# Reshaping a minibinder against Triafestin-1

The starting design was a helical minibinder of 64 residues that laid its fourth helix across aromatic-rich strands of its target, Triafestin-1.

Target sequence: DYPSIPKCTHPPAMANFNQKKFLEGKWYVTKAKHGSNSTVCREYRAKTKGNDQILVGDGYYSFNGGTFYFTVRCKRLPNKEVQKPLQFTCTQKSPDDPSKMFKFQLEVTILDTDYANYAVMYRCVQFPEELGSHFEDNTLLLHRKLDQLVDENLIERKLKLSLPSFKSRDDVVEGCRELPSKKKKTKP

Starting binder: MSDSPEEIIEKMLKFISPPFQEPFRKVFKKFSKTRLENILKFMEENGDSDPSTIIHVIAFFAYN

Co-folded model of the target and the binder:
């Protein structure tokens, strides 16, 4: 239930989208049209370094009683326009096999956001050549904070979505595993 | 004419050591035919049955 598509669908972005306000801080995935527990347990952390915009998407995957941590770093190529959709070049790596990595292209379109509370994100991945170069897409609901209430009925009407049919972070039976400490408050 | 998803899975499992075959089968059953075909091609081209490599591949798909 995760169909490939011939190309990204390029849904219209929200009017007056401000990528700089969106690409800062942290976003939690709370619902996804497609995917697994790993999908709805994902956190995105965004930062700007000079002109580069970086999206960090580390996460866990559970398999056969084990849990595996993967790092994902996406970098937006500096160009002077075409801010919709947001286009990133990404690398996914496993700490257990640092000689192996997957490079992929990620296209992000924000369908709606208030920047401070929620966002609805269309994401479209082109898989690496060694895995067939095919496209898969998804629609995600993001929250700034997990315990924040979001007016889902308004989102459904505005975007013509059926959020009850999405996979929910709340349905992950044992809860999502907390990501390891990053560069937290260790800055002096 | 073309292989069914189950036939593709059986070909994939031949690259996987027996203790890991059933755990991987459970995951592969949830994948689309396109994913299965692309993973099989990857296995055939690399010849590698290392479970950690295949776990990385399926984790990559599972994040989407």
């Amino acid at each position: 239930d995760y169909p490939s598509i011939p190309k990204c669908t390029h849904p219209p972005a929200m009017a007056n989208f401000n990528q700089k306000k969106f690409l800062e801080g942290k976003w939690y995935v709370t619902k996804a049209k497609h995917g697994s527990n790993s999908t709805v347990c994902r956190e995105y952390r965004a930062k700007t370094k000079g002109n580069d915009q970086i999206l960090v998407g580390d996460g866990y995957y559970s398999f056969n009683g084990g849990t595996f941590y993967f790092t994902v770093r996406c970098k937006r190529l500096p160009n002077k326009e075409v801010q919709k959709p947001l286009q990133f070049t990404c690398t996914q790596k496993s700490p257990d096999d640092p000689s192996k990595m997957f490079k992929f292209q990620l296209e992000v379109t924000i369908l709606d956001t208030d920047y401070a509370n929620y966002a609805v994100m269309y994401r479209c991945v082109q898989f690496p050549e060694e895995l067939g170069s095919h496209f898969e897409d998804n629609t995600l609901l993001l929250h700034r904070k997990l315990d924040q209430l979001v007016d889902e009925n308004l989102i459904e009407r505005k975007l013509k979505l059926s959020l009850p049919s999405f996979k929910s972070r709340d349905d992950v039976v044992e809860g999502c595993r907390e990501l390891p400490s990053k560069k937290k408050k260790t800055k002096p | 004419m073309s292989d069914s998803p189950e036939e593709i899975i059986e070909k994939m499992l031949k690259f996987i050591s027996p203790p890991f075959q059933e755990p991987f089968r459970k995951v592969f059953k949830k994948f689309s035919k396109t994913r299965l075909e692309n993973i099989l091609k990857f296995m055939e081209e690399n010849g590698d049955s290392d479970p950690s490599t295949i776990i990385h591949v399926i984790a990559f798909f599972a994040y989407n």

On that helix, binder Ile55, His56, Ala59 and Phe60 met a surface that included target Tyr61, Phe68, Phe70 and Phe102. The second helix rested against target Phe63, while Arg35 on the third formed a salt bridge with target Glu136. All structures and effects on binding described here came from computation rather than experiment.

## Trial 1: Phe20Asn and Thr53Gln

The prediction for Phe20Asn with Thr53Gln was impaired binding. On the fourth helix, Gln53 turned a glancing contact with target Lys100 into a hydrogen bond. On the second, Asn20 found no steady partner, and its neighbours Pro23 and Phe24 left target Phe63. That lost packing may have outweighed the new bond, and the starting design remained the parent sequence.

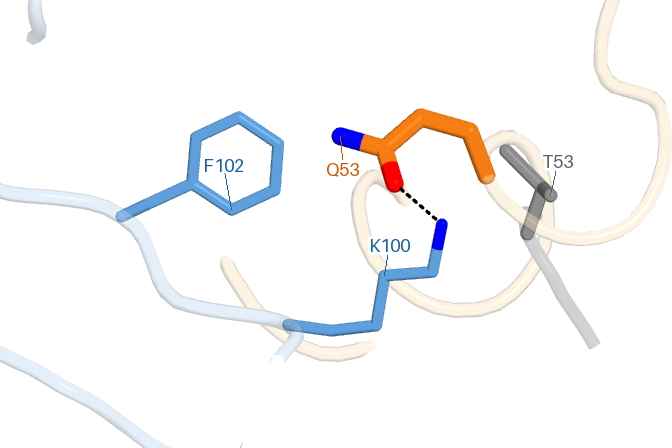
Thr53Gln near target Lys100 and Phe102, with the old binder overlaid on the new pose, the old side chain gray, the new one orange and target residues blue. Throughout, dashed lines are the polar contacts of just the one model drawn; the discussion ignores those that don't recur across predictions.

## Trial 2: His56Phe and Ala62Asp

His56Phe with Ala62Asp was predicted to bind more tightly than the parent sequence. Phe56 kept histidine's contacts, including target Phe70 and Phe102, and added Lys100 and Met101. Asp62 gained a hydrogen bond to target Tyr61. A greasier ring plausibly suited the aromatic patch, although either substitution could have supplied the gain. Both were carried forward.

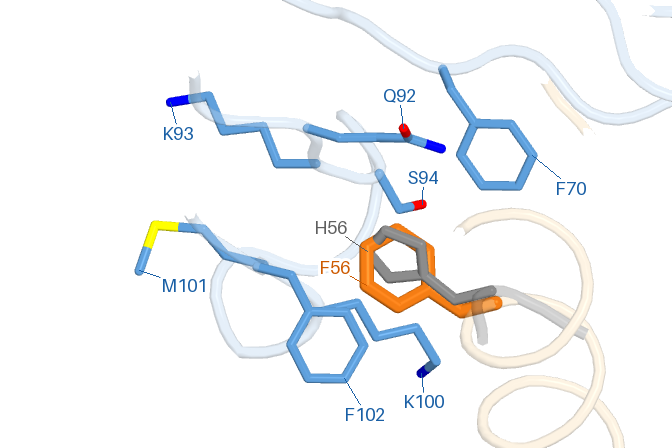
His56Phe among target Phe70, Lys100, Met101 and Phe102.

## Trial 3: Thr34Asn and Phe61Val

Thr34Asn with Phe61Val moved computed binding in neither direction. Asn34, on the third helix, hydrogen-bonded to target Ser4 but left His134. The smaller Val61 kept target Phe127 while losing Leu131 and His134. Those loop contacts were perhaps dispensable, or offset by gains elsewhere. Neither substitution was kept.

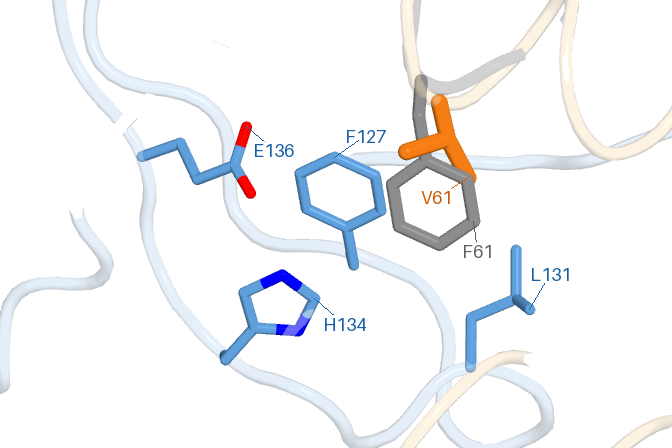
Phe61Val beside target Phe127, Leu131 and His134.

## Trial 4: Thr53Gln and Ala59Val

Thr53Gln with Ala59Val appeared highly detrimental to predicted binding and was discarded. No reliable pose emerged, so there were no new contacts to inspect. Binder Ala59 had sat against target Tyr61 and Phe70, where a branched valine may not have fitted, but its effect was not isolated.

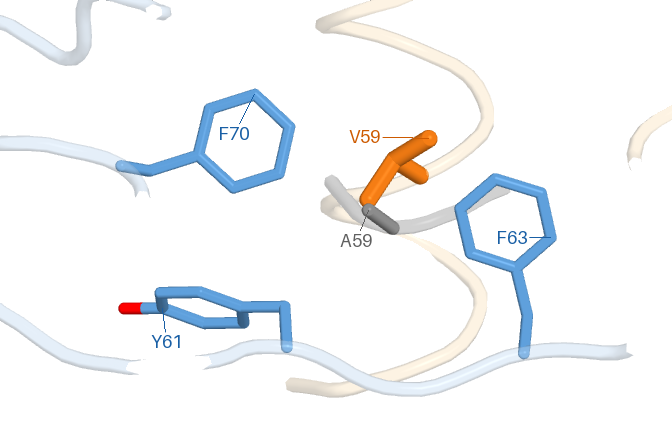
Ala59Val with target Tyr61, Phe63 and Phe70.

## Trial 5: Asp62His and Tyr63His

Modelling Asp62His with Tyr63His returned weaker binding. His62 preserved aspartate's contacts. His63 gained a hydrogen bond to target Ser38, but lost tyrosine's packing against target Arg42 and Val72 and its bonds to the Gly57 and Asp58 backbone. The shorter reach may have mattered, and the pair was dropped.

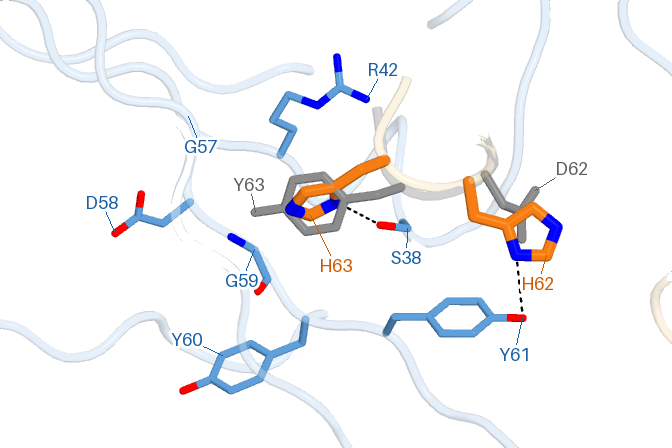
Tyr63His and Asp62His near target Ser38, Arg42, Gly59 and Tyr61.

## Trial 6: Ile55Met

Ile55Met was essentially indistinguishable from the parent sequence in predicted binding. Methionine lay against target Phe63 and Phe68 just as isoleucine had, suggesting that either hydrophobic shape could cover these rings. Isoleucine stayed.

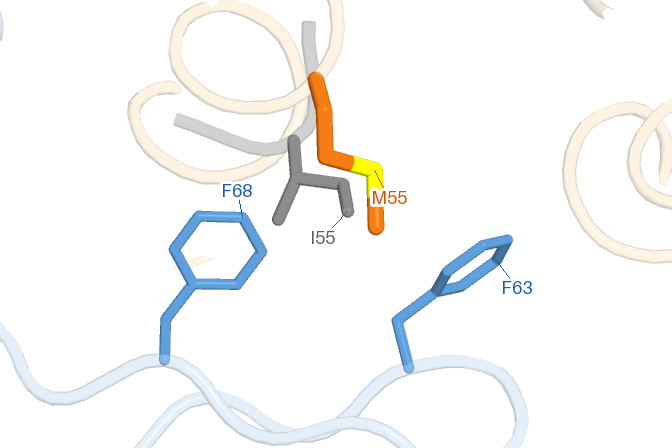
Ile55Met against target Phe63 and Phe68.

## Trial 7: Arg35Phe

Arg35Phe sent computed binding sharply downward, and the binder could not be placed with confidence. Arginine had leaned on target Tyr2 and paired with the negative charge of Glu136. Phenylalanine cannot form that salt bridge, a likely reason for the decline. Arginine was retained.

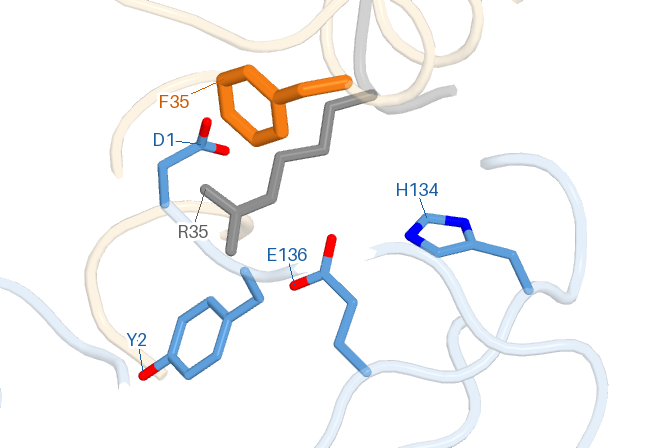
Arg35Phe with target Tyr2, His134 and Glu136.

## Trial 8: Lys30Asp and Phe56Tyr

Lys30Asp with Phe56Tyr was probably detrimental to modelled binding. Asp30, on the second helix, made a backbone hydrogen bond with target Asp1, which lysine had only brushed. Tyr56 bonded to the backbone of target Gln92 and Phe102 but lost Lys100 and Met101. Burying a hydroxyl costs its bonds to water, which the new ones may not have repaid. Neither substitution advanced.

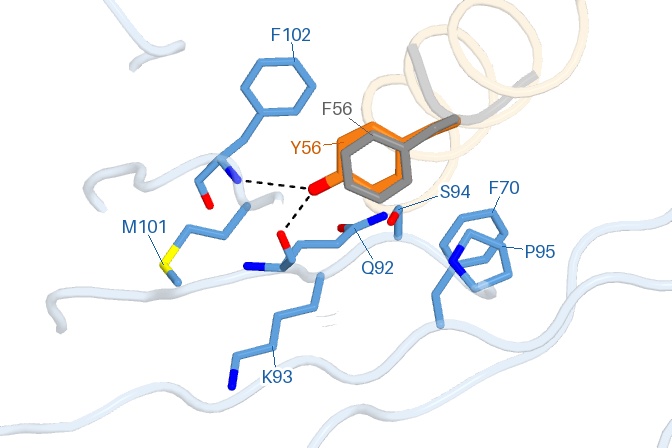
Phe56Tyr among target Phe70, Gln92, Met101 and Phe102.

## Trial 9: Thr53Asp

The prediction for Thr53Asp was that binding probably weakened. Threonine had only grazed target Lys100, whereas aspartate brought a negative charge close to target Asp97. Binder Ser52 also lost its hydrogen bond to target Lys100. Repulsion was a plausible cause, and threonine stayed.

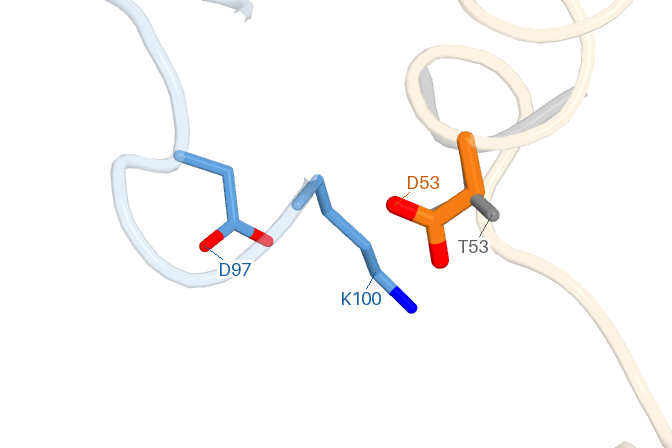
Thr53Asp near target Asp97 and Lys100.

## Trial 10: Tyr63Met

Tyr63Met came out tighter than the parent sequence in the model and was carried forward. At the end of the fourth helix, methionine gave up tyrosine's hydrogen bonds to the backbone of target Gly57, Asp58 and Gly59, and settled against Ser38, Gly59 and Tyr61. A flexible, nonpolar chain may have fitted more comfortably, though the contacts alone did not explain the gain.

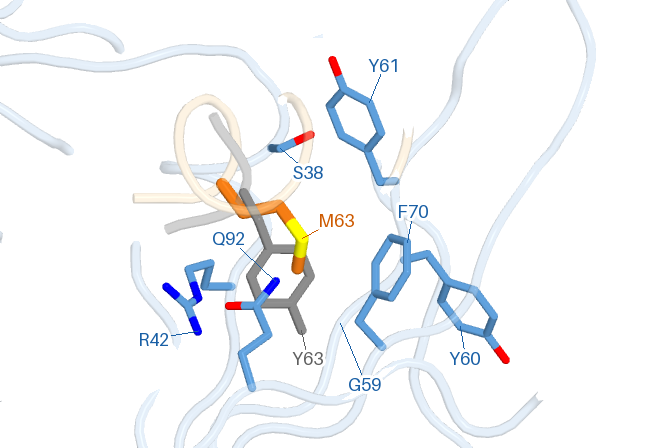
Tyr63Met beside target Ser38, Arg42, Gly59 and Tyr61.

## Trial 11: Arg35His and Val57Met

With Arg35His and Val57Met, predicted binding fell steeply. His35 hydrogen-bonded to target Glu136 but lost the salt bridge and the contact with Tyr2. Met57 kept target Phe102 and added Leu131. Alongside the Arg35Phe result, this suggested that a shorter, mostly neutral ring could not replace arginine, although Met57 may have contributed. Both substitutions were dropped.

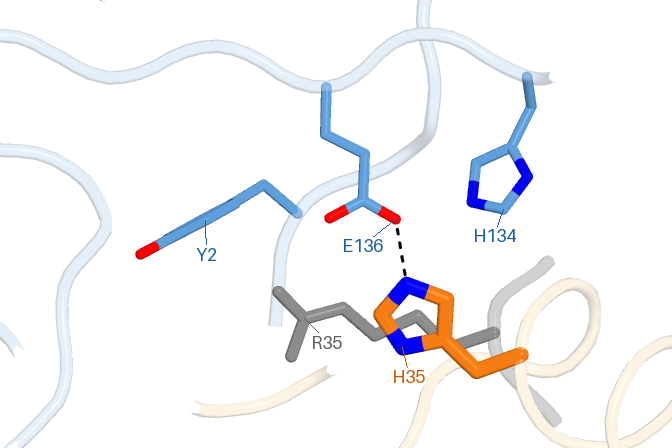
Arg35His with target Tyr2, His134 and Glu136.

## Trial 12: Asp62Ala and Met63Tyr

Asp62Ala with Met63Tyr, restoring two starting residues, appeared slightly detrimental to computed binding. Ala62 lost the hydrogen bonds to target Ser36 and Tyr61, while Tyr63 regained its bonds to the target backbone. Tyrosine's richer network again brought no evident advantage, and the parent sequence stood.

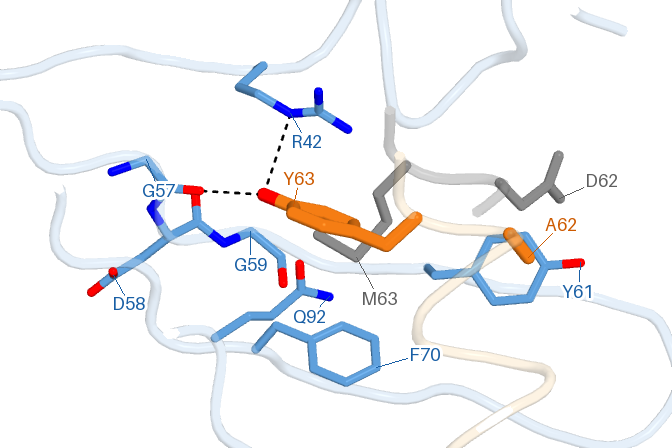
Met63Tyr and Asp62Ala near target Arg42, Gly57, Asp58, Gly59 and Tyr61.

## Trial 13: Ile58Val and Asn64Gln

Modelling Ile58Val with Asn64Gln returned slightly improved binding. Val58 withdrew from target Phe63 and scarcely reached Tyr61. At the binder's tip, the longer Gln64 kept a hydrogen bond to target Arg123, lost those to Thr39 and Glu136, and gained packing against Phe127. That extra reach may have offset the losses, and both substitutions were kept.

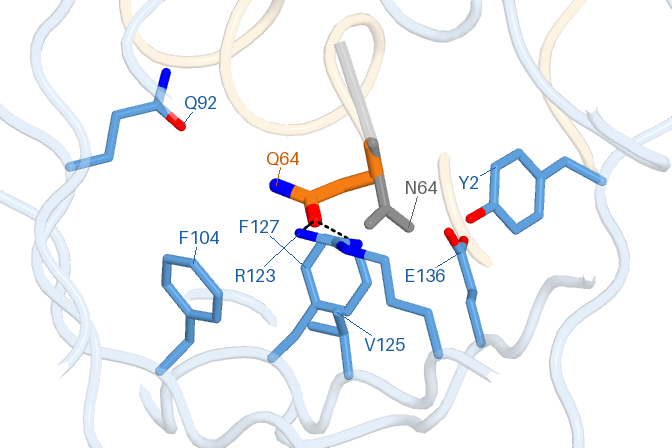
Asn64Gln among target Tyr2, Arg123, Phe127 and Glu136.

## Trial 14: Thr53Val and Phe56His

Thr53Val with Phe56His was predicted to bind more loosely than the parent sequence and was set aside. Val53 made no lasting contact, and His56 lost target Ser94, Lys100 and Met101. This echoed the second trial in favoring phenylalanine, though again a companion substitution blurred the cause.

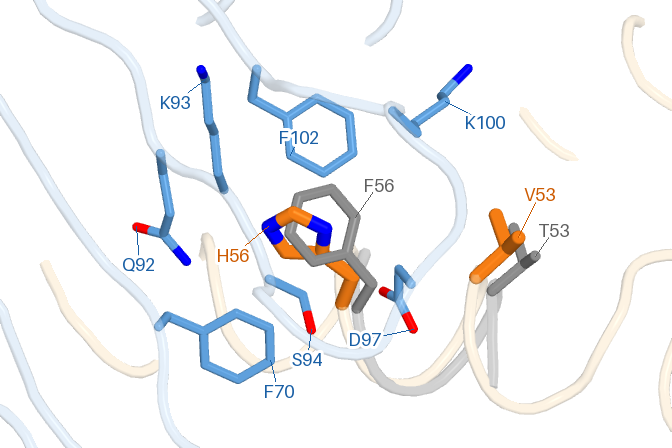
Phe56His and Thr53Val near target Phe70, Ser94, Lys100 and Phe102.

## The resulting design

The best design came from trial 13 and carried His56Phe, Ile58Val, Ala62Asp, Tyr63Met and Asn64Gln. Its predicted binding was far better than that of the starting design, and its interface was modelled with confidence.

Final binder: MSDSPEEIIEKMLKFISPPFQEPFRKVFKKFSKTRLENILKFMEENGDSDPSTIIFVVAFFDMQ

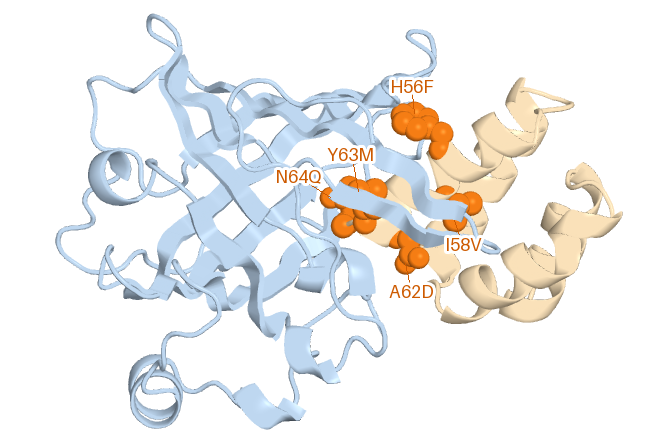
The final complex, with the target pale blue, the binder pale orange and side chains that differ from the start as orange spheres.

## What Triafestin-1 wants from a binder

The predictions favored a hydrophobic face on the binder's fourth helix, with Phe56 and the unvaried Phe60 against the target's aromatic rings and probably a small residue at position 59. Binder position 55 accepted isoleucine or methionine, and flexible methionine outperformed tyrosine at 63. Around that core, they favored the long, positive Arg35 opposite target Glu136. Binder Asp62 and Gln64 supplied hydrogen bonds, though neither was tested alone.

The predictions argued against rings at binder position 35, probably against negative charge at 53 and, from paired substitutions only, against polar rings at 56 and extra bulk at 59. Added hydrogen bonds were an unreliable guide: well-fitted nonpolar packing and an intact salt bridge seemed to matter more.